The target was a glycosyltransferase 2-like domain-containing protein from a marine sediment metagenome.

Target sequence: MVYGILKLIDKSNKEIGKWDPGQIGYRELQKRNPIANPATMFRMDTVRQIGGYDEEIEHGEDYYLNLAISKRNPILYAPFIVAHYRHHSGMDSIGRDYTKWDKMIREKVLSL

Starting minibinder sequence: GKKKEKLYGYVNVLSEEAKKLTIEKFKLALEIFKKGEIDEEIKKKINDYTDKYDEAIKKSNIPDTTEKFEVEVEFD

Predicted structure:
């Protein structure tokens, strides 16, 4: 597994920030998922070893993969920008809460 | 046998060229892991891909879409 830095840009492609989780591992991932989807890559053999994708997970498939893989496998931090994320004004996400999915994912991985 | 591995990931599709460049940066990250260092050649590639990425997205107004991708690379 590899993850890196995500550059945040506005509609004019101007840099407005960075999403940089730094070097993290299983212990940090048990508490939160600081690794963004567009900044991750996995070995397919590793995904198969943890039992493949869990189709019961409607939200947080990326968190499940990050957490389950990091439990027994090394994860590599790439200290450079690997992707951009364009923020746009239509992203009014007030009230979206995936906390119950995150808790279920943590419980599933603890049983692995 | 020669080691080929399928990689799985997520990529923002801001343009087709930007997508390709993100995948190339992930391949470089694996090269860094294998070497244990970032040498001068790798630094040049990172800078080159970053410059090309910035050019590729200048004409794109597409909202971020994240795609799953699979790619085969050779290791060792």
């Amino acid at each position: 597994m590899v993850y890196g830095i995500l550059k945040l840009i506005d509609k004019s492609n101007k840099e407005i920030g960075k999403w940089d989780p730094g070097q993290i591992g299983y212990r940090e991932l048990q508490k939160r998922n600081p690794i963004a989807n567009p900044a991750t890559m996995f070995r397919m053999d590793t995904v198969r070893q943890i039992g493949g994708y869990d189709e019961e997970i409607e939200h947080g498939e990326d968190y499940y993969l990050n957490l389950a893989i990091s439990k027994r496998n090394p994860i590599l931090y790439a200290p450079f920008i690997v992707a951009h994320y364009r923020h746009h004004s239509g992203m009014d996400s007030i009230g979206r809460d995936y906390t119950k999915w995150d808790k279920m994912i943590r419980e599933k991985v603890l049983s692995l | 046998g020669k080691k080929k591995e399928k990689l799985y990931g997520y990529v923002n599709v801001l343009s087709e060229e930007a997508k390709k460049l993100t995948i190339e940066k992930f391949k470089l990250a694996l090269e860094i892991f294998k070497k244990g260092e970032i040498d001068e050649e790798i630094k040049k590639k990172i800078n080159d891909y970053t410059d090309k990425y910035d050019e590729a997205i200048k004409k794109s107004n597409i909202p971020d879409t994240t795609e799953k991708f699979e790619v085969e690379v050779e290791f060792d």

All structures and outcomes below were computed predictions, and none was confirmed by experiment.

## Variant 1

Replacing binder Y with D at position 8, Y with H at position 10 and Y with F at position 53 had an unfavorable predicted effect on binding. Y8 had formed a backbone hydrogen bond with target F42, both Y8 and Y10 had rested against that residue, and binder Y53 had contacted target H84. The variant could not be placed reliably, so the cause was unresolved. The starting design remained the reference.

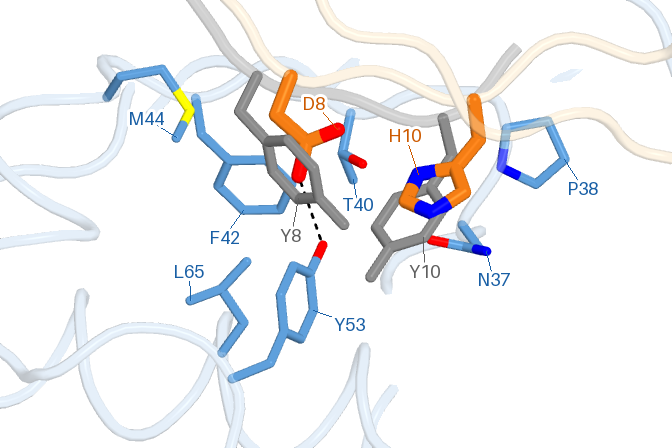
Y to D at position 8 and Y to H at position 10 near target N37, F42 and M44, with old side chains gray, new ones orange and target residues blue. These views use one predicted model apiece and draw its polar contacts as dashes; the text goes by what most predictions agree on, which may be fewer bonds.

## Variant 2

With Y to W at position 8 and F to E at position 26, modelled association was disfavored relative to the reference, which was kept. No dependable pose emerged. Binder F26 had covered target A39, T40, M41 and V82, a largely nonpolar patch probably ill suited to a charge, although the bulkier tryptophan may also have contributed.

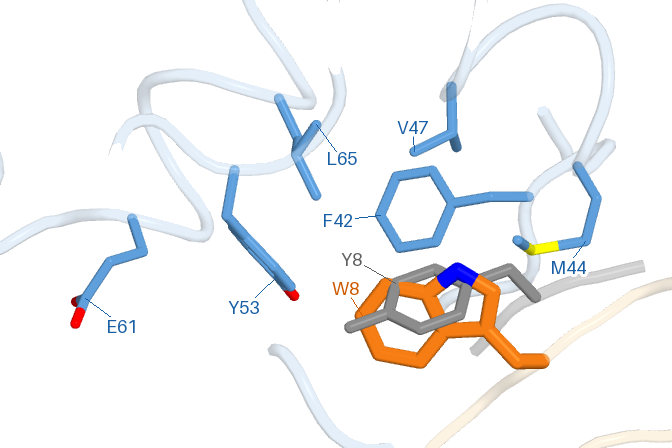
Y to W at position 8, beside target F42, M44 and Y53.

## Variant 3

With L to Q at position 14, F to N at position 26 and I to M at position 32, predicted association seemed to deteriorate, and the replacements were dropped. Binder L14 had touched target H84 and R86, and I32 had touched F80. The new placement was uncertain, but loss of the F26 ring was again a plausible cause.

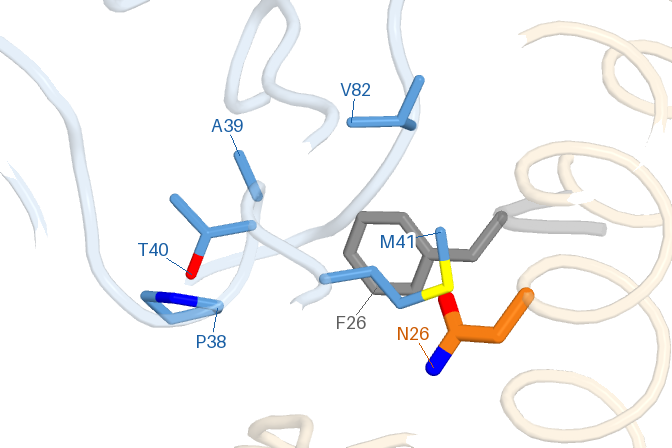
F to N at position 26, beside target A39, T40, M41 and V82.

## Variant 4

L to Y at position 7 and I to A at position 62 gave a binder predicted to be far tighter, which became the reference. On the binder's first strand, Y7 kept leucine's contacts with target M41 and R43 and added F42. In the loop, A62 preserved the backbone hydrogen bond to target R86. The broader aromatic surface was the likelier contributor, although neither replacement was tested alone.

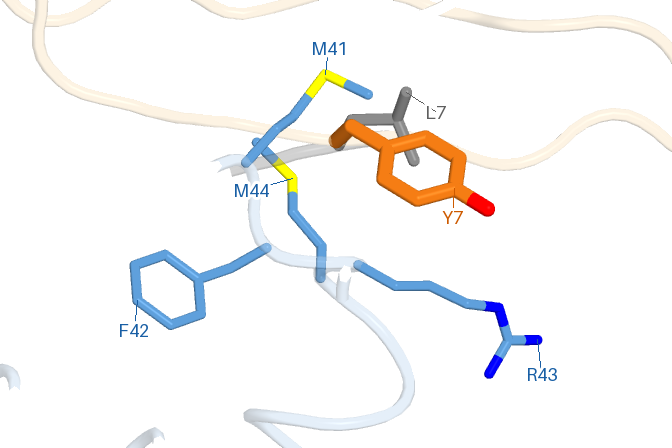
L to Y at position 7, beside target M41, F42 and R43.

## Variant 5

With Y to L at position 7 and Y to K at position 53 introduced, computed affinity fell sharply, and the reference stood. Binder L7 no longer reached target F42. A hydrogen bond from K53 to target H84 and a new salt bridge from binder D54 to target K7 evidently did not compensate. This supported a role for the ring at position 7 without excluding a cost from the lysine.

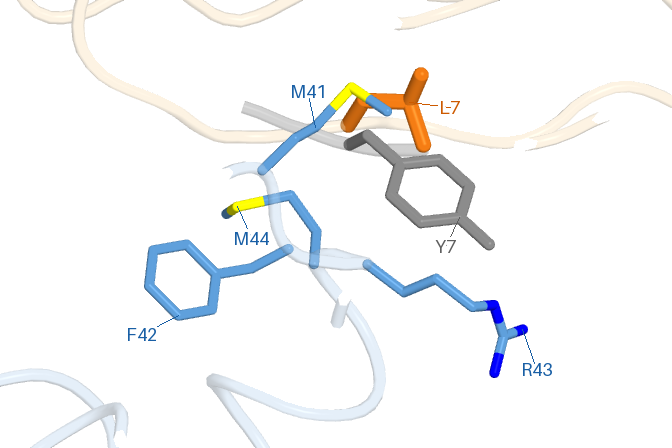
Y to L at position 7, beside target M41, F42 and R43.

## Variant 6

I to F at position 32 and I to V at position 38 were expected to leave the binder about as able to bind, and were not retained. F32 lay against target F80 as isoleucine had, while the shorter V38 lost steady contact with target P79. Contacts elsewhere shifted in both directions.

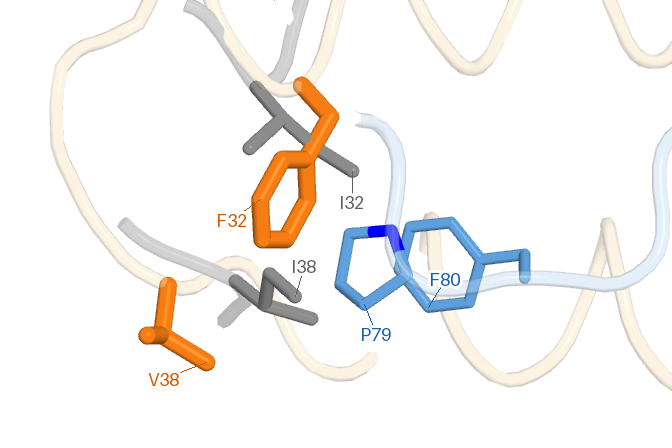
I to F at position 32 and I to V at position 38, beside target P79 and F80.

## Variant 7

K to G at position 25 had a favorable predicted effect on binding and was carried forward. This lysine, in the binder's first helix, had lain against target F80 and V82 and hydrogen-bonded to the I81 backbone. Glycine only grazed that surface, but binder L28 and Y49 now reached target F80, and A29 reached A78, although I32 lost F80. Removing the long side chain probably let its neighbors settle against the target.

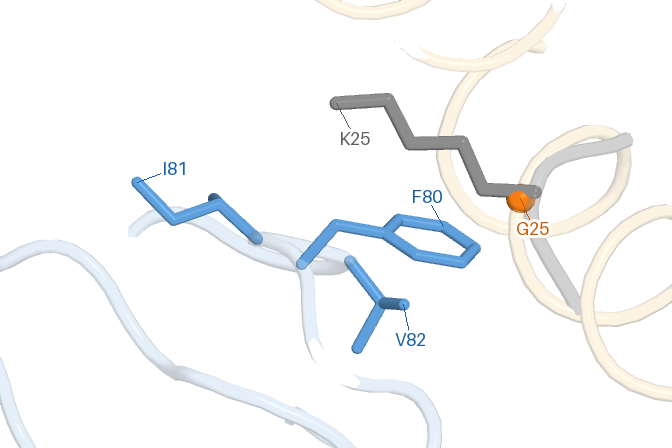
K to G at position 25, beside target F80, I81 and V82.

## Variant 8

For the binder carrying Y to R at position 53, modelled association was on par with the reference, which was unchanged. Arginine kept this second-helix position against target A83 and H84 and added hydrogen bonds to H84 and the V82 backbone. These may only have repaid the cost of stripping water from a charged group.

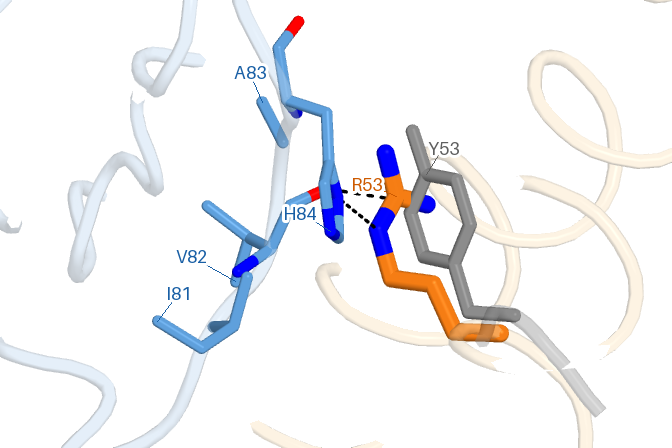
Y to R at position 53, beside target V82, A83 and H84.

## Variant 9

With L to N at position 14 and D to Q at position 64, predicted association seemed to hold, and neither loop replacement was kept. N14 gave up most of leucine's contact with target H84 and R86. Q64 exchanged a salt bridge with target R86 for hydrogen bonds to the H84 and R86 backbone and contact with Y85. Gains and losses may have cancelled.

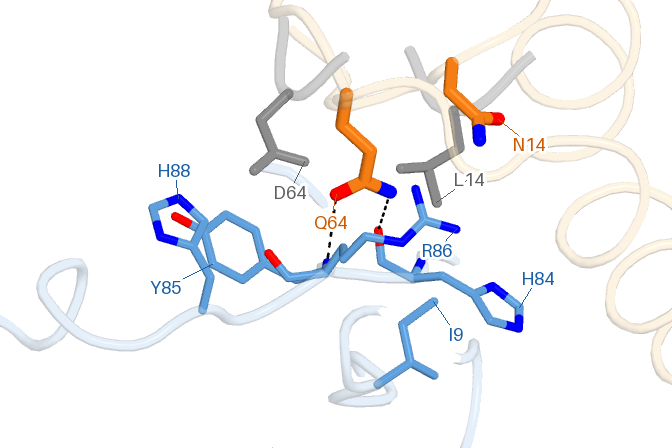
L to N at position 14 and D to Q at position 64, beside target H84, Y85 and R86.

## Variant 10

G to E at position 25, F to D at position 26 and F to M at position 69 gave a binder predicted to be far looser, which was discarded. No reliable pose was found. Adjacent negative charges probably suited the nonpolar surface around target M41, F80 and V82 poorly, and binder F69 had also covered M41. The individual effects could not be separated.

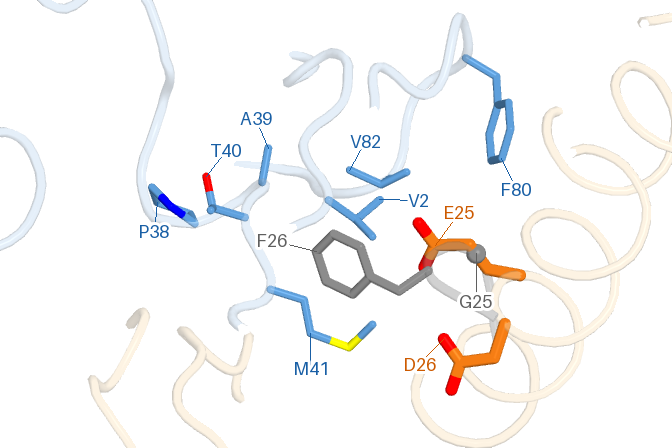
G to E at position 25 and F to D at position 26, overlaid on the reference pose beside target M41, F80 and V82.

## Variant 11

With Y to F at position 49 introduced, computed affinity held steady, and tyrosine was retained. The ring, in the binder's second helix, still met target F80, but the hydrogen bond to the target's I81 backbone disappeared. The hydroxyl therefore appeared dispensable here.

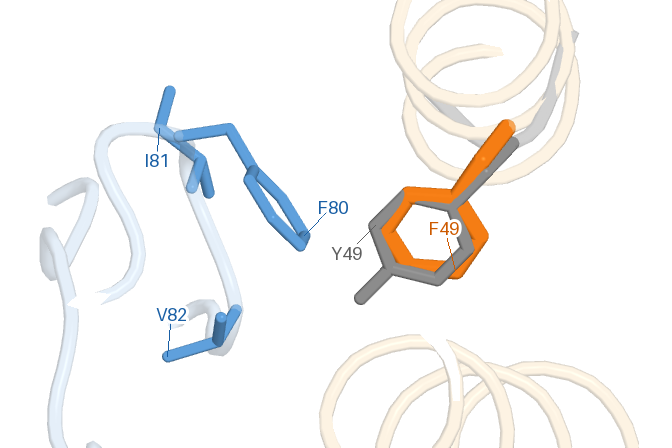
Y to F at position 49, beside target F80, I81 and V82.

## Variant 12

Y to F at position 7 and Y to L at position 53 were predicted to leave the binder about as able to bind, so the reference stayed. F7 preserved the contacts with target M41, F42 and R43, suggesting that the ring mattered more than its hydroxyl. L53 touched target I81 in place of A83 and H84.

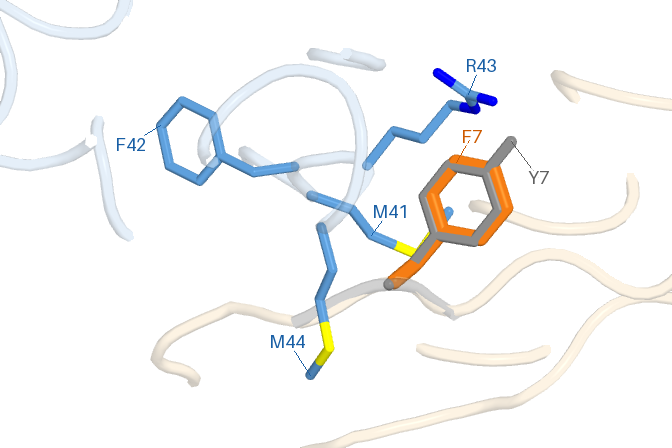
Y to F at position 7, beside target M41, F42 and R43.

## Variant 13

K to Q at position 6 had essentially no predicted effect on binding and was not adopted. Both residues lay against target M44 and paired with it through a backbone hydrogen bond, an interaction that needs no side-chain charge.

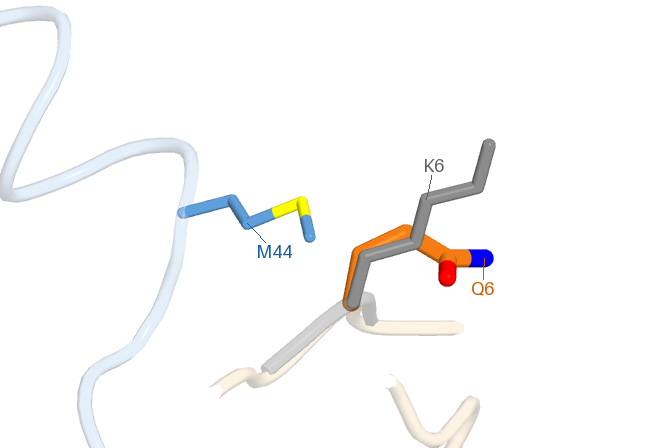
K to Q at position 6, beside target M44.

## Variant 14

For the binder carrying E to F at position 5, L to P at position 14 and F to V at position 33, modelled association was favored, making it the new reference. F5 lost glutamate's salt bridge but stayed against target R43, plausibly because aromatic rings pair well with arginine. P14 made no lasting target contact, and V33 kept target L76. Binder A29 and I32 also gained contact with target F80. No single replacement could be credited.

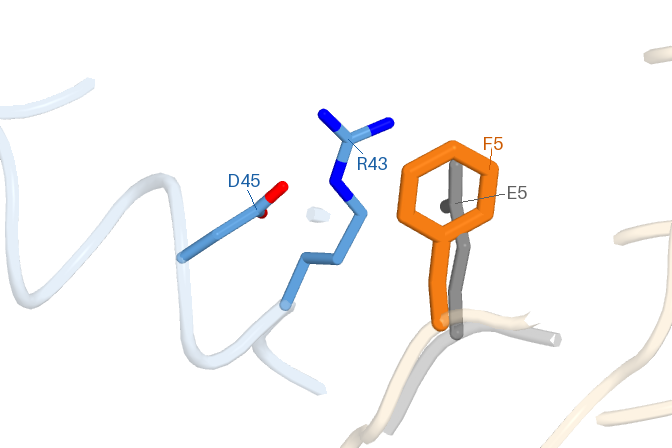
E to F at position 5, beside target R43 and D45.

## Variant 15

With F to M at position 5, L to I at position 30 and I to L at position 32, predicted association seemed to weaken, and the reference was kept. M5 still touched target R43, but I30 lost target M41, and L32 shifted from target F80 to P79. All three stayed hydrophobic, suggesting that side-chain shape or the lost ring mattered.

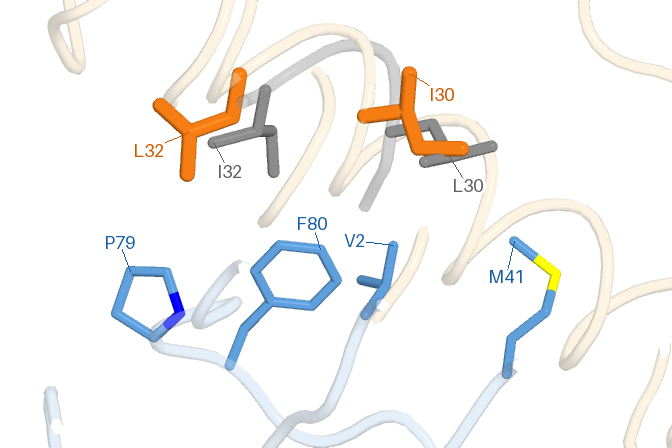
L to I at position 30 and I to L at position 32, beside target V2, M41, P79 and F80.

## Variant 16

With D to Q at position 64 introduced alone, computed affinity fell, and aspartate was retained. Glutamine again traded the salt bridge with target R86 for hydrogen bonds to the target backbone. The same trade had accompanied a neutral outcome in variant 9, so the value of the charge probably depended on its surroundings, perhaps including binder position 14.

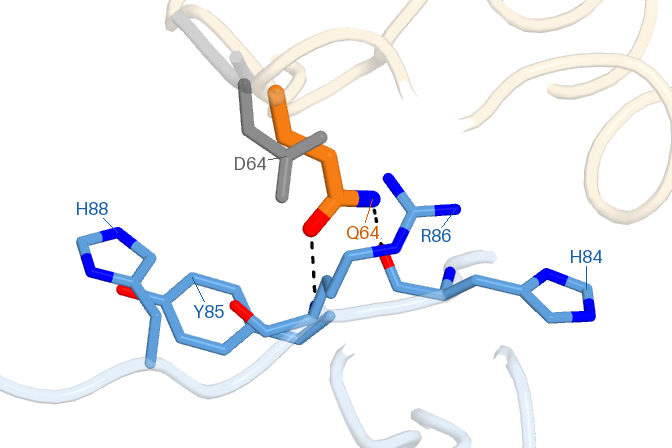
D to Q at position 64, beside target H84, Y85 and R86.

## Final design and target preferences

Variant 14 was the best design overall and was predicted to bind far better than the start. It combined F5, Y7, P14, G25, V33 and A62 in a confidently modelled complex.

Final sequence: GKKKFKYYGYVNVPSEEAKKLTIEGFKLALEIVKKGEIDEEIKKKINDYTDKYDEAIKKSNAPDTTEKFEVEVEFD

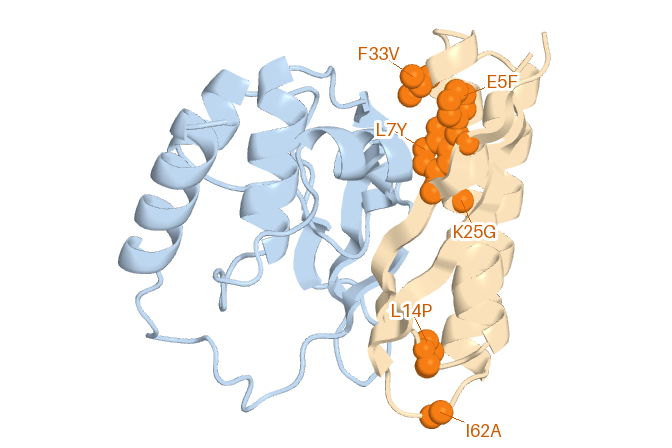
The final complex, with the target pale blue, the binder pale orange and side chains that differ from the start as orange spheres.

The predictions favored a binder strand paired with target F42 and M44 through the backbone at positions 8 and 6, with an aromatic ring at position 7 and possibly at 5. In the first helix, they favored glycine over lysine at position 25, alongside F26 and L30 against target M41. Binder L28, A29, I32, I46 and a ring at position 49 supplied a hydrophobic surround for target F80, and aspartate at position 64 suited target R86 in the final design.

Glutamine at binder position 6 and arginine at 53 were tolerated, but extra hydrogen bonds alone brought no predicted gain. The changes to avoid, each seen only in combination, were polar or charged residues at position 26, leucine at 7, replacement of Y8 and Y10, and altered branching at 30 and 32.